# Fitting a helical minibinder to a leucine-rich face of a DUF4234 protein

A helix surfaced with leucines and aromatic rings offers a binder plenty of nonpolar area to bury, but few polar groups to set the register. This site, on a DUF4234 domain-containing protein from Eubacteriales, combined such a helix with an acidic loop at one end, and a 71-residue minibinder had to accommodate both.

Target sequence: MNVKDNRSFWVYLLLSIVTCGLYSIYFWYVYVEDLNTIFYGDGEDSPNYIIVLLLSWVTCGIYGVYWRYKQANRMYRESYDRYGVMIEENGSAILLWTLLGYLTGGIGQLVADYFMIQNLNKTALVYNSRAY

Starting binder: SNHQIASARFIVIVAIRSYKGDVRYYKDAIRRGASKEEVERAKGEVIFHKITTEIIIIIAKERIEELEAAQ

The two are predicted to dock like this:
Amino acid sequence: MNVKDNRSFWVYLLLSIVTCGLYSIYFWYVYVEDLNTIFYGDGEDSPNYIIVLLLSWVTCGIYGVYWRYKQANRMYRESYDRYGVMIEENGSAILLWTLLGYLTGGIGQLVADYFMIQNLNKTALVYNSRAY
Amino acid sequence: SNHQIASARFIVIVAIRSYKGDVRYYKDAIRRGASKEEVERAKGEVIFHKITTEIIIIIAKERIEELEAAQ
Repeated sequence: MNVKDNRSFWVYLLLSIVTCGLYSIYFWYVYVEDLNTIFYGDGEDSPNYIIVLLLSWVTCGIYGVYWRYKQANRMYRESYDRYGVMIEENGSAILLWTLLGYLTGGIGQLVADYFMIQNLNKTALVYNSRAY
Repeated sequence: SNHQIASARFIVIVAIRSYKGDVRYYKDAIRRGASKEEVERAKGEVIFHKITTEIIIIIAKERIEELEAAQ
């Protein structure tokens, strides 16, 4: 049961711009499904990304910040514990970049996105190698 | 590691500089006699930046302490 392990930040960024944000919804939706697959059984499954968006919208962005923090910490902990993958940017690091994004017109959020993408790729590569 | 500590410090520096810029703009708006709407919007930005920067400093301090302890 392989997951995508070669997500490109730059393809994500360019397609999101060209589609006025629609591609980003698809991208994170599949991202969340793969995240929950790789870490199946850890008791910390993310809601599907549509629910994440709705909760973020009604909380004026607060849930989205919390979601990034929680999933980044999940990945930091479980990638090492299950797959021996050392991720440098834990939830606190992602939170700092995300908060800075509010002060920099979104640039900090893009840095946080970059790390989330690269960190899942690293873990997904090891996950896929064990699928056989 | 040194990269992660440097990144946390960089985030704090940028946040503080952004806050100082908002304070400067707010003071300039008052000095220019700008509209009440512009002055109040600038004041709101100062308050928002101050609160966000304080949170960033707290989190960055905790992360730097964790990283230094791991060395």

All structures and shifts in binding described here were predicted by computation, and none was confirmed by measurement.

In the starting design, Phe10, Ile11 and Val14 of the binder's first helix covered target Leu96, Trp97 and Leu100, while binder Gln4 reached target Glu88 in the loop. The second helix ran from binder Phe48, against target Tyr102, to binder Arg63, beside target Asn90. Each trial was built on the best design so far, called the parent, and compared with it.

## The second helix, from the acidic loop to target Tyr102

Trial 1 introduced T52I+I59V+R63Y, and the variant was expected to bind more tightly than the starting design. Binder Ile52 kept threonine's contact with target Leu103 and added Leu99, while binder Val59 still met target Leu95 and Leu96. Binder Arg63 had hydrogen-bonded to target Asn90 and the Glu88 backbone. Tyrosine gave up those bonds and lay against target Asn90, Ser92 and Ala93, and binder Gln4 moved its hydrogen bond from target Glu88 to Glu89. Better packing may have outweighed the lost bonds, though this trial could not divide the credit. All three changes were carried forward.

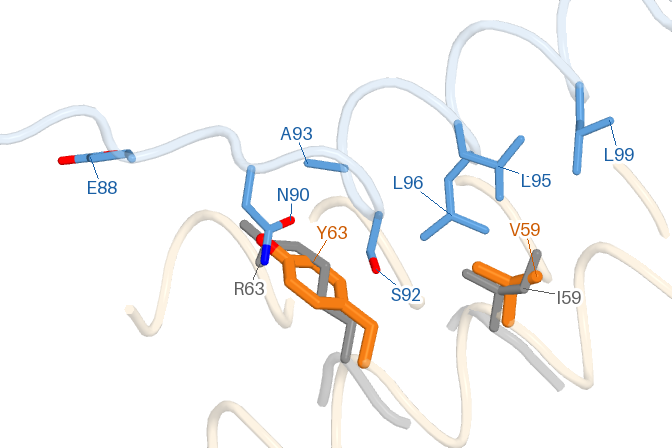
R63Y and I59V near target Asn90, Ser92, Ala93, Leu95 and Leu96, with old side chains gray, new ones orange and target residues blue. The close-ups each come from a single predicted structure, whose polar contacts are dashed; some don't hold up in repeat predictions, and the text doesn't count them.

In trial 2, grafting Y63F onto the parent greatly loosened its predicted grip. Binder Tyr63 had rested on target Asn90, Ser92 and Ala93, but with phenylalanine the binder could not be placed reliably. Only a hydroxyl had been removed, which suggested that a polar tip suited the edge of the loop, although no hydrogen bond from it had been identified.

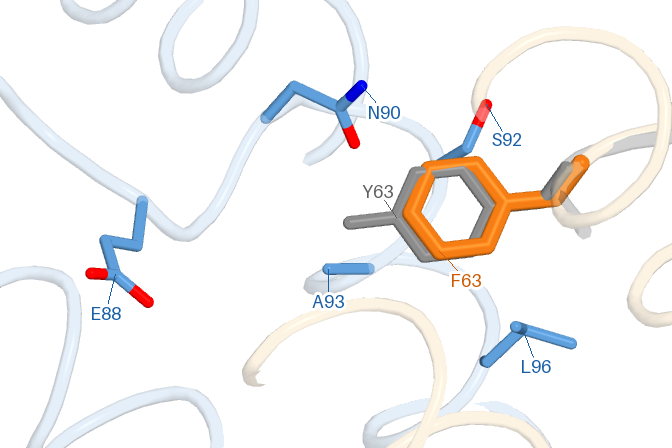
Y63F beside target Glu88, Asn90, Ser92 and Ala93.

I56M, in trial 3, made for a looser predicted binder than the parent. Binder Ile56 had leaned on target Leu99, and methionine reached Leu100 as well, while binder Gln4 lost its bond to target Glu89. The wider reach may not have repaid the cost of ordering a flexible side chain, and isoleucine stayed.

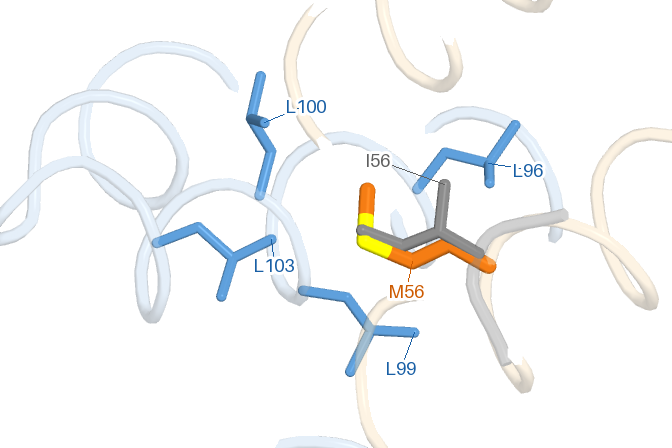
I56M among target Leu96, Leu99, Leu100 and Leu103.

With F48Y in trial 4, computed binding came out stronger than for the parent. Binder Phe48 had sat against target Tyr102, whereas tyrosine only grazed it, so the contacts did not explain the gain. A more polar ring may have suited the rim of the interface. F48Y joined the parent.

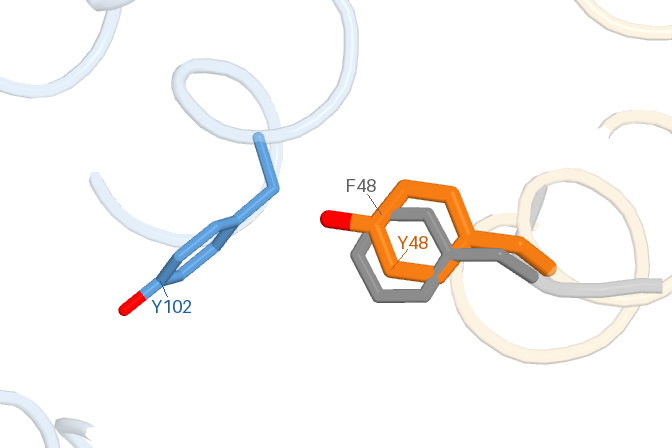
F48Y next to target Tyr102.

## The first helix and binder position 63

Judged against the parent, Q4K+A15F+Y48F in trial 5 conferred greatly diminished predicted binding. Binder Gln4 had engaged target Glu88 and Glu89, binder Ala15 had brushed target Leu100 and Leu103, and binder Tyr48 had skimmed target Tyr102. The variant gave no trustworthy bound structure, so the loss could not be traced to any one change.

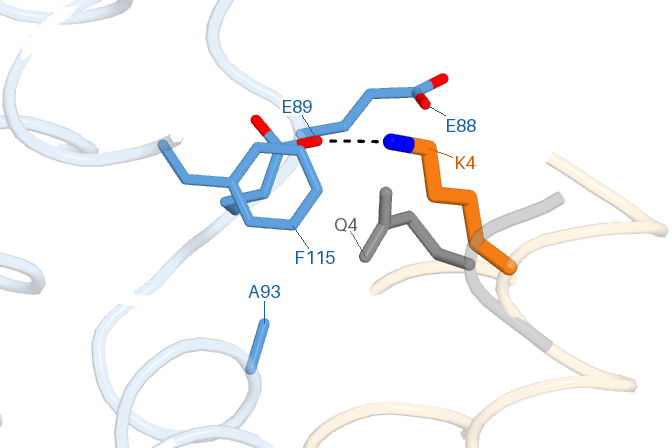
Q4K near target Glu88, Glu89, Ala93 and Phe115.

According to the model, I11V+S18R+T53W in trial 6 likely had little effect on binding. Binder Val11 retained isoleucine's contacts with target Leu96, Trp97 and Leu100. Where binder Ser18 had hardly reached target Leu103, arginine lay against it and hydrogen-bonded to its backbone. Binder Trp53 lost threonine's faint contact with that leucine and found no lasting partner. Gains and losses may have cancelled, and the parent was kept.

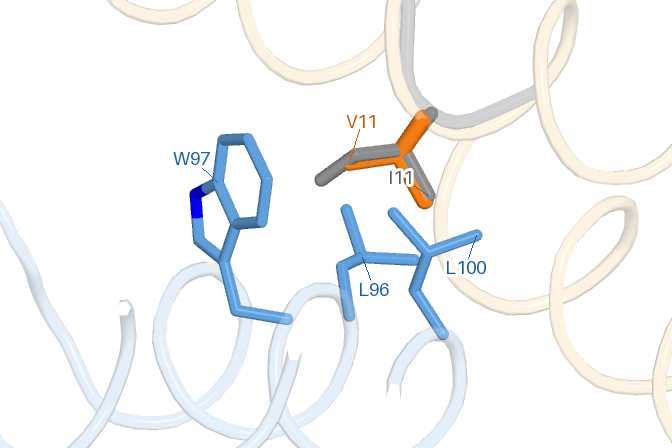
I11V facing target Leu96, Trp97 and Leu100.

The A8D+S18Y+Y63T variant of trial 7 was expected to bind more weakly than the parent. Two formerly marginal binder positions gained contact, with Asp8 meeting target Leu96 and Tyr18 meeting target Leu103 and Thr104. Binder Thr63, however, kept only target Ser92, and binder Gln4 left the glutamates for target Asn90. A carboxylate against leucine and the missing ring were both plausible costs, but neither was isolated.

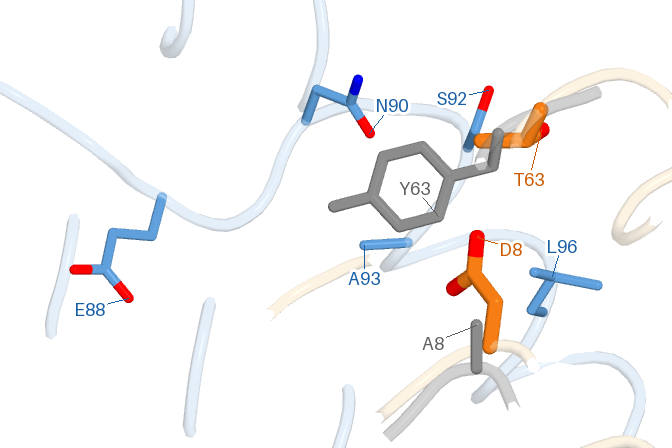
Y63T and A8D near target Asn90, Ser92, Ala93 and Leu96.

Putting Y63R into the parent in trial 8 sharply loosened its modelled grip. Binder Arg63 recovered its hydrogen bonds to target Asn90 and the Glu88 backbone, but of tyrosine's packing partners it retained only target Ser92. Binder Gln4 also switched its bond back to target Glu88. This reversal isolated one change from trial 1 and suggested that tyrosine's broad fit was worth more here than hydrogen bonds from a flexible, charged chain.

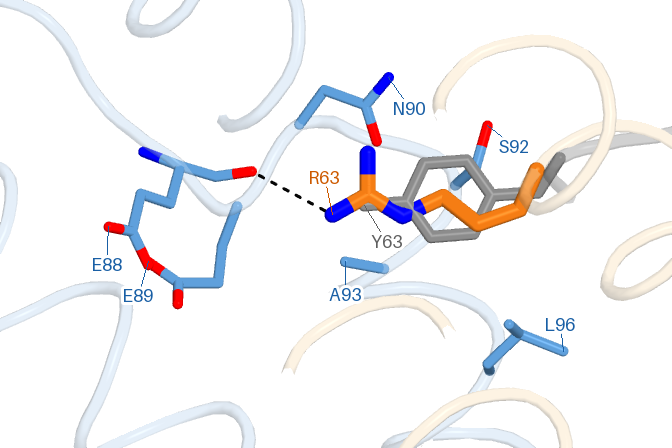
Y63R beside target Glu88, Asn90, Ser92 and Ala93.

S18V, in trial 9, made the design a tighter predicted binder than the parent. Binder Ser18 had scarcely met target Leu103, and valine settled against it. A small nonpolar group probably extended the buried surface at this end of the site. Arginine and tyrosine had also reached that leucine, but only alongside other changes, so their own worth remained unknown. S18V was carried forward.

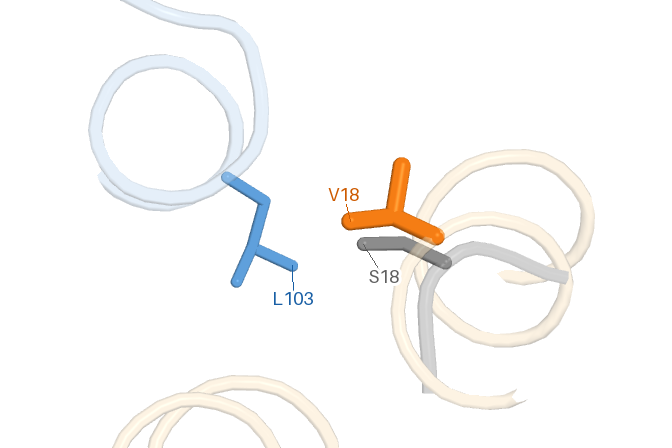
S18V next to target Leu103.

## The acidic loop and the leucine ridge

With Q4K alone in trial 10, predicted binding came out weaker than for the parent. Binder Lys4 stayed against target Glu88 and bonded to its backbone, replacing glutamine's bond to target Glu89, while binder Tyr63 lost contact with target Asn90. A positive charge beside glutamates might have looked attractive, but no salt bridge appeared.

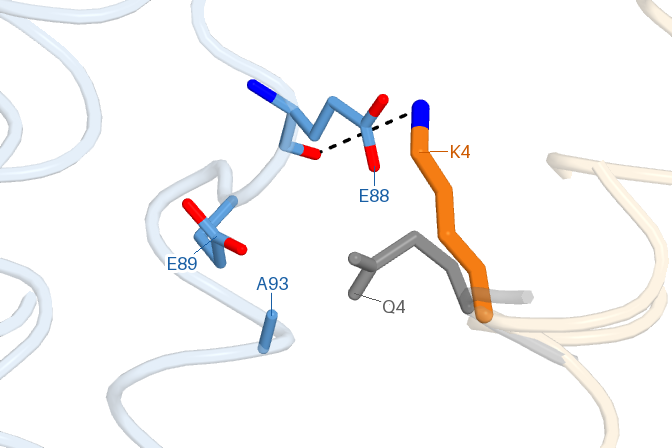
Q4K near target Glu88, Glu89 and Ala93.

Relative to the parent, A15D in trial 11 conferred diminished computed binding. Like alanine, binder Asp15 only brushed target Leu100 and Leu103, and a new hydrogen bond from binder His49 to the backbone of target Tyr102 did not compensate. The likely cost was holding a charge near leucines that could not replace its contacts with water.

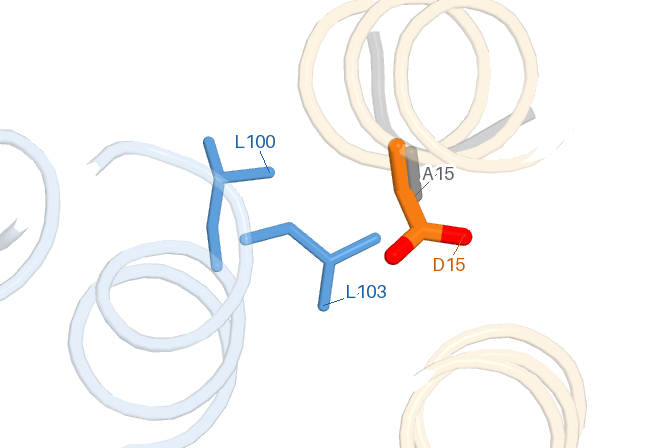
A15D facing target Leu100 and Leu103.

The model indicated that A60M, in trial 12, likely diminished binding by a large margin. Binder Met60 touched target Leu96 as alanine had, but its surroundings rearranged. Binder Tyr63 picked up target Leu96, binder Glu66 bonded to target Asn90, and binder Gln4 traded its usual contacts for a bond to the backbone of target Glu88. The longer side chain may have displaced a helix that alanine allowed to sit close.

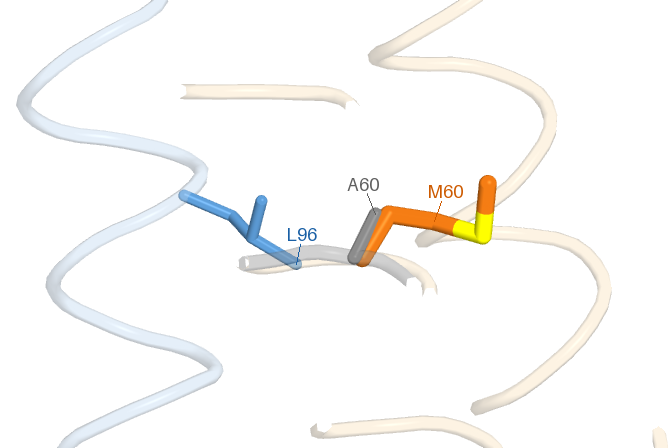
A60M against target Leu96.

Trial 13 introduced S7T+K20R+E45R, and the variant was expected to bind about as tightly as the parent. Binder Thr7 firmed up serine's faint contact with target Trp97, while binder positions 20 and 45 had no consistent partner before or after. Binder Gln4 lost its bond to target Glu89 without evident net cost. None of these changes was adopted.

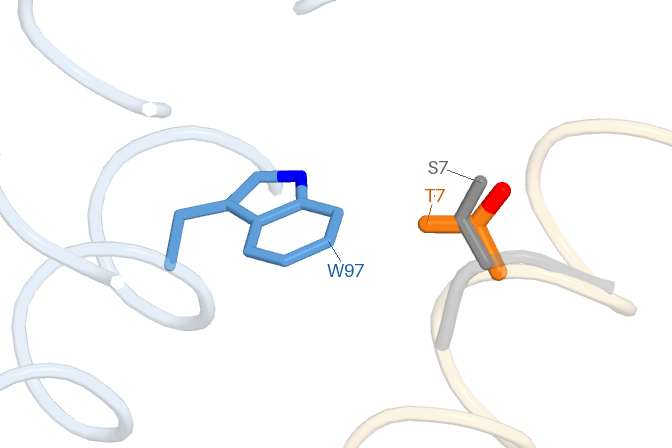
S7T beside target Trp97.

Grafting S1R onto the parent in trial 14 greatly loosened its predicted grip. Binder Ser1, in the loop at the start of the chain, had hydrogen-bonded to target Glu88. Arginine made no lasting contact, and binder Tyr63 slipped from target Asn90. A short polar residue apparently met the glutamate in a way that a long cationic one could not.

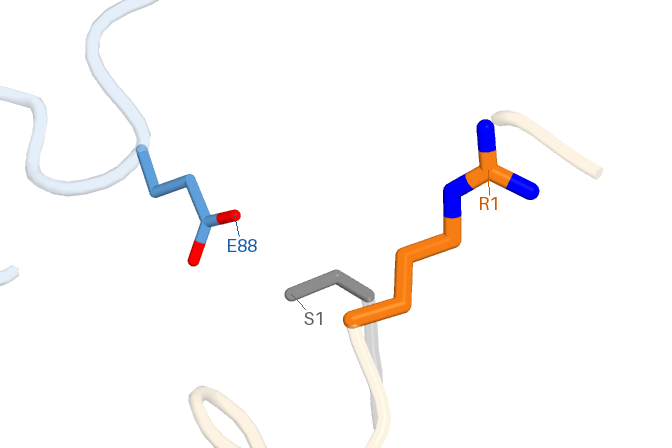
S1R near target Glu88.

## Both helices around target Leu96 and the adjoining loop

A8L+A15M+Y63F, in trial 15, made for a far looser predicted binder than the parent. Binder Ala8 and Ala15 had lightly touched the target's leucines, and binder Tyr63 had covered the edge of the loop, but no dependable complex emerged for the variant. Y63F alone had done the same in trial 2, so the two larger aliphatic residues could not be judged separately.

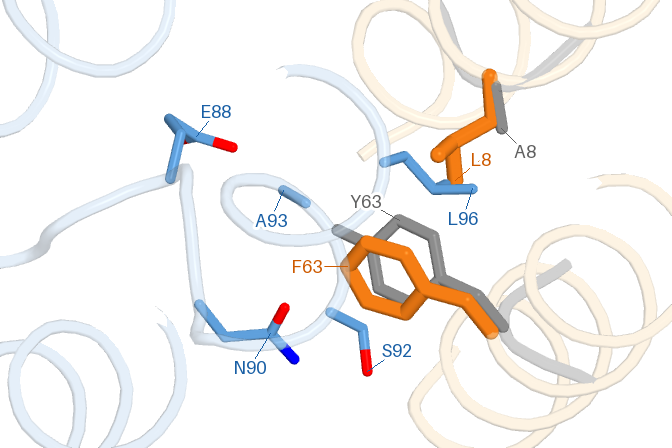
Y63F and A8L, with the variant laid onto the parent's pose, near target Asn90, Ser92, Ala93 and Leu96.

With Q4M+H49F+A60D in trial 16, modelled binding came out weaker than for the parent. Binder Met4 lay along target Glu88 and Glu89 without glutamine's hydrogen bond, and binder His3 bonded to target Glu88. Binder Phe49 kept histidine's contact with target Leu103. Binder Asp60 nearly lost alanine's contact with target Leu96, while binder Tyr63 gained that leucine and left target Asn90. A charge facing the leucine was the likeliest liability, though it was not tested alone.

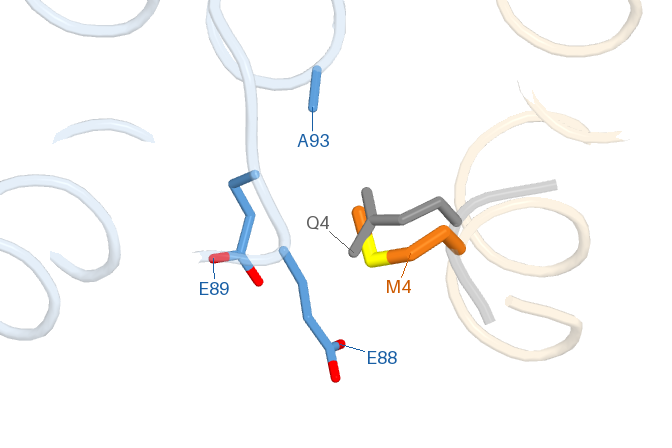
Q4M near target Glu88, Glu89 and Ala93.

Judged against the parent, A15F in trial 17 conferred much weaker predicted binding. Binder Phe15 pressed on target Leu99, Leu100 and Leu103, well beyond alanine's reach, and the second helix gained contacts too. Yet binder Phe10, Val14 and His49 lost their hold on target Trp97, Leu100 and Leu103, respectively. The ring seemed to act as a wedge, making contacts of its own at the expense of the established fit.

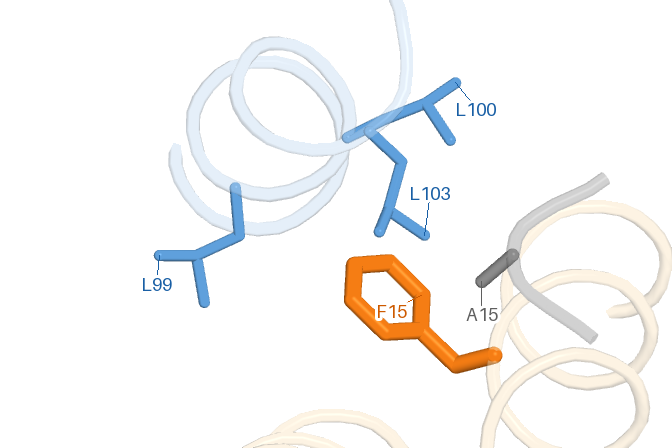
A15F among target Leu99, Leu100 and Leu103.

By the model's account, I56Q in trial 18 likely diminished binding. Binder Gln56 kept isoleucine's contact with target Leu99, reached Leu96 and hydrogen-bonded to its backbone, while binder Tyr63 lost target Asn90. The bond probably did not repay the burial of an amide among leucines. Together with methionine's result, this pointed to a preference for a branched, nonpolar residue.

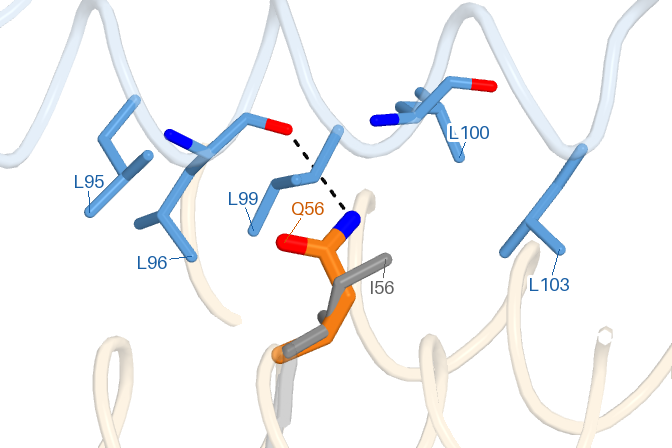
I56Q among target Leu95, Leu96, Leu99 and Leu100.

The Q4L variant of trial 19 was expected to bind about as tightly as the parent. Binder Leu4 stayed against target Glu88 but could not bond to Glu89. Binder His3 gained a bond to target Glu88, and binder Tyr63 lost target Asn90. Glutamine's hydrogen bond and the Asn90 contact thus appeared replaceable, making their loss an incomplete explanation for earlier results. The parent was retained.

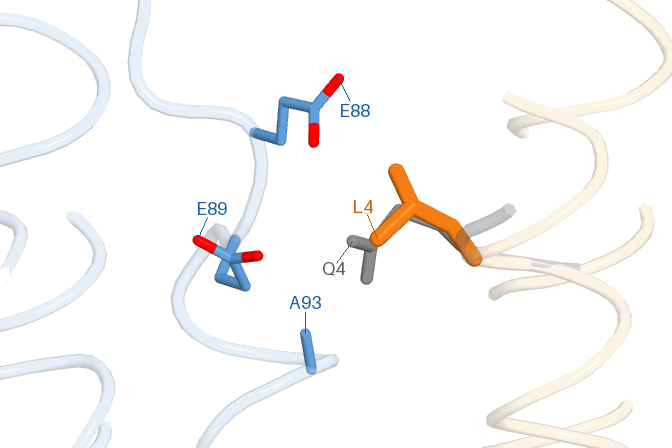
Q4L near target Glu88, Glu89 and Ala93.

## The whole interface

The best design overall came from trial 9 and carried S18V+F48Y+T52I+I59V+R63Y. It was predicted to bind far better than the starting design, and its interface was modelled with confidence.

Final binder: SNHQIASARFIVIVAIRVYKGDVRYYKDAIRRGASKEEVERAKGEVIYHKIITEIIIIVAKEYIEELEAAQ

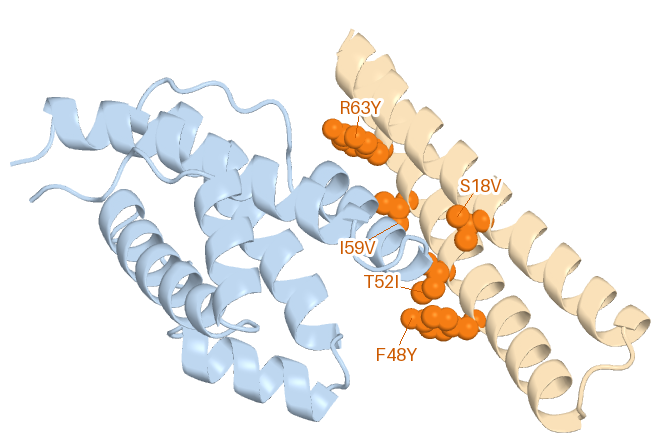
The final complex, with the target pale blue, the binder pale orange and side chains that differ from the start shown as orange spheres.

The predictions favored a compact nonpolar face over the target's leucines and Trp97, supplied by binder Phe10, Ile11, Val14 and Val18 on the first helix and Ile52, Ile56, Val59 and Ala60 on the second, with His49 alongside. At the ends of the interface, they preferred tyrosine to phenylalanine at binder position 48, and to both phenylalanine and arginine at position 63. By the acidic loop, they favored serine at binder position 1 and accepted either glutamine or leucine at position 4.

They disfavored bulk in place of binder Ala15 or Ala60, acidic or amide groups facing the central leucines, and long cationic side chains at binder positions 1 and 4, despite the nearby glutamates. Added contacts and hydrogen bonds often accompanied weaker predicted binding, so the predictions favored side chains that filled the available space while preserving the fit of both helices.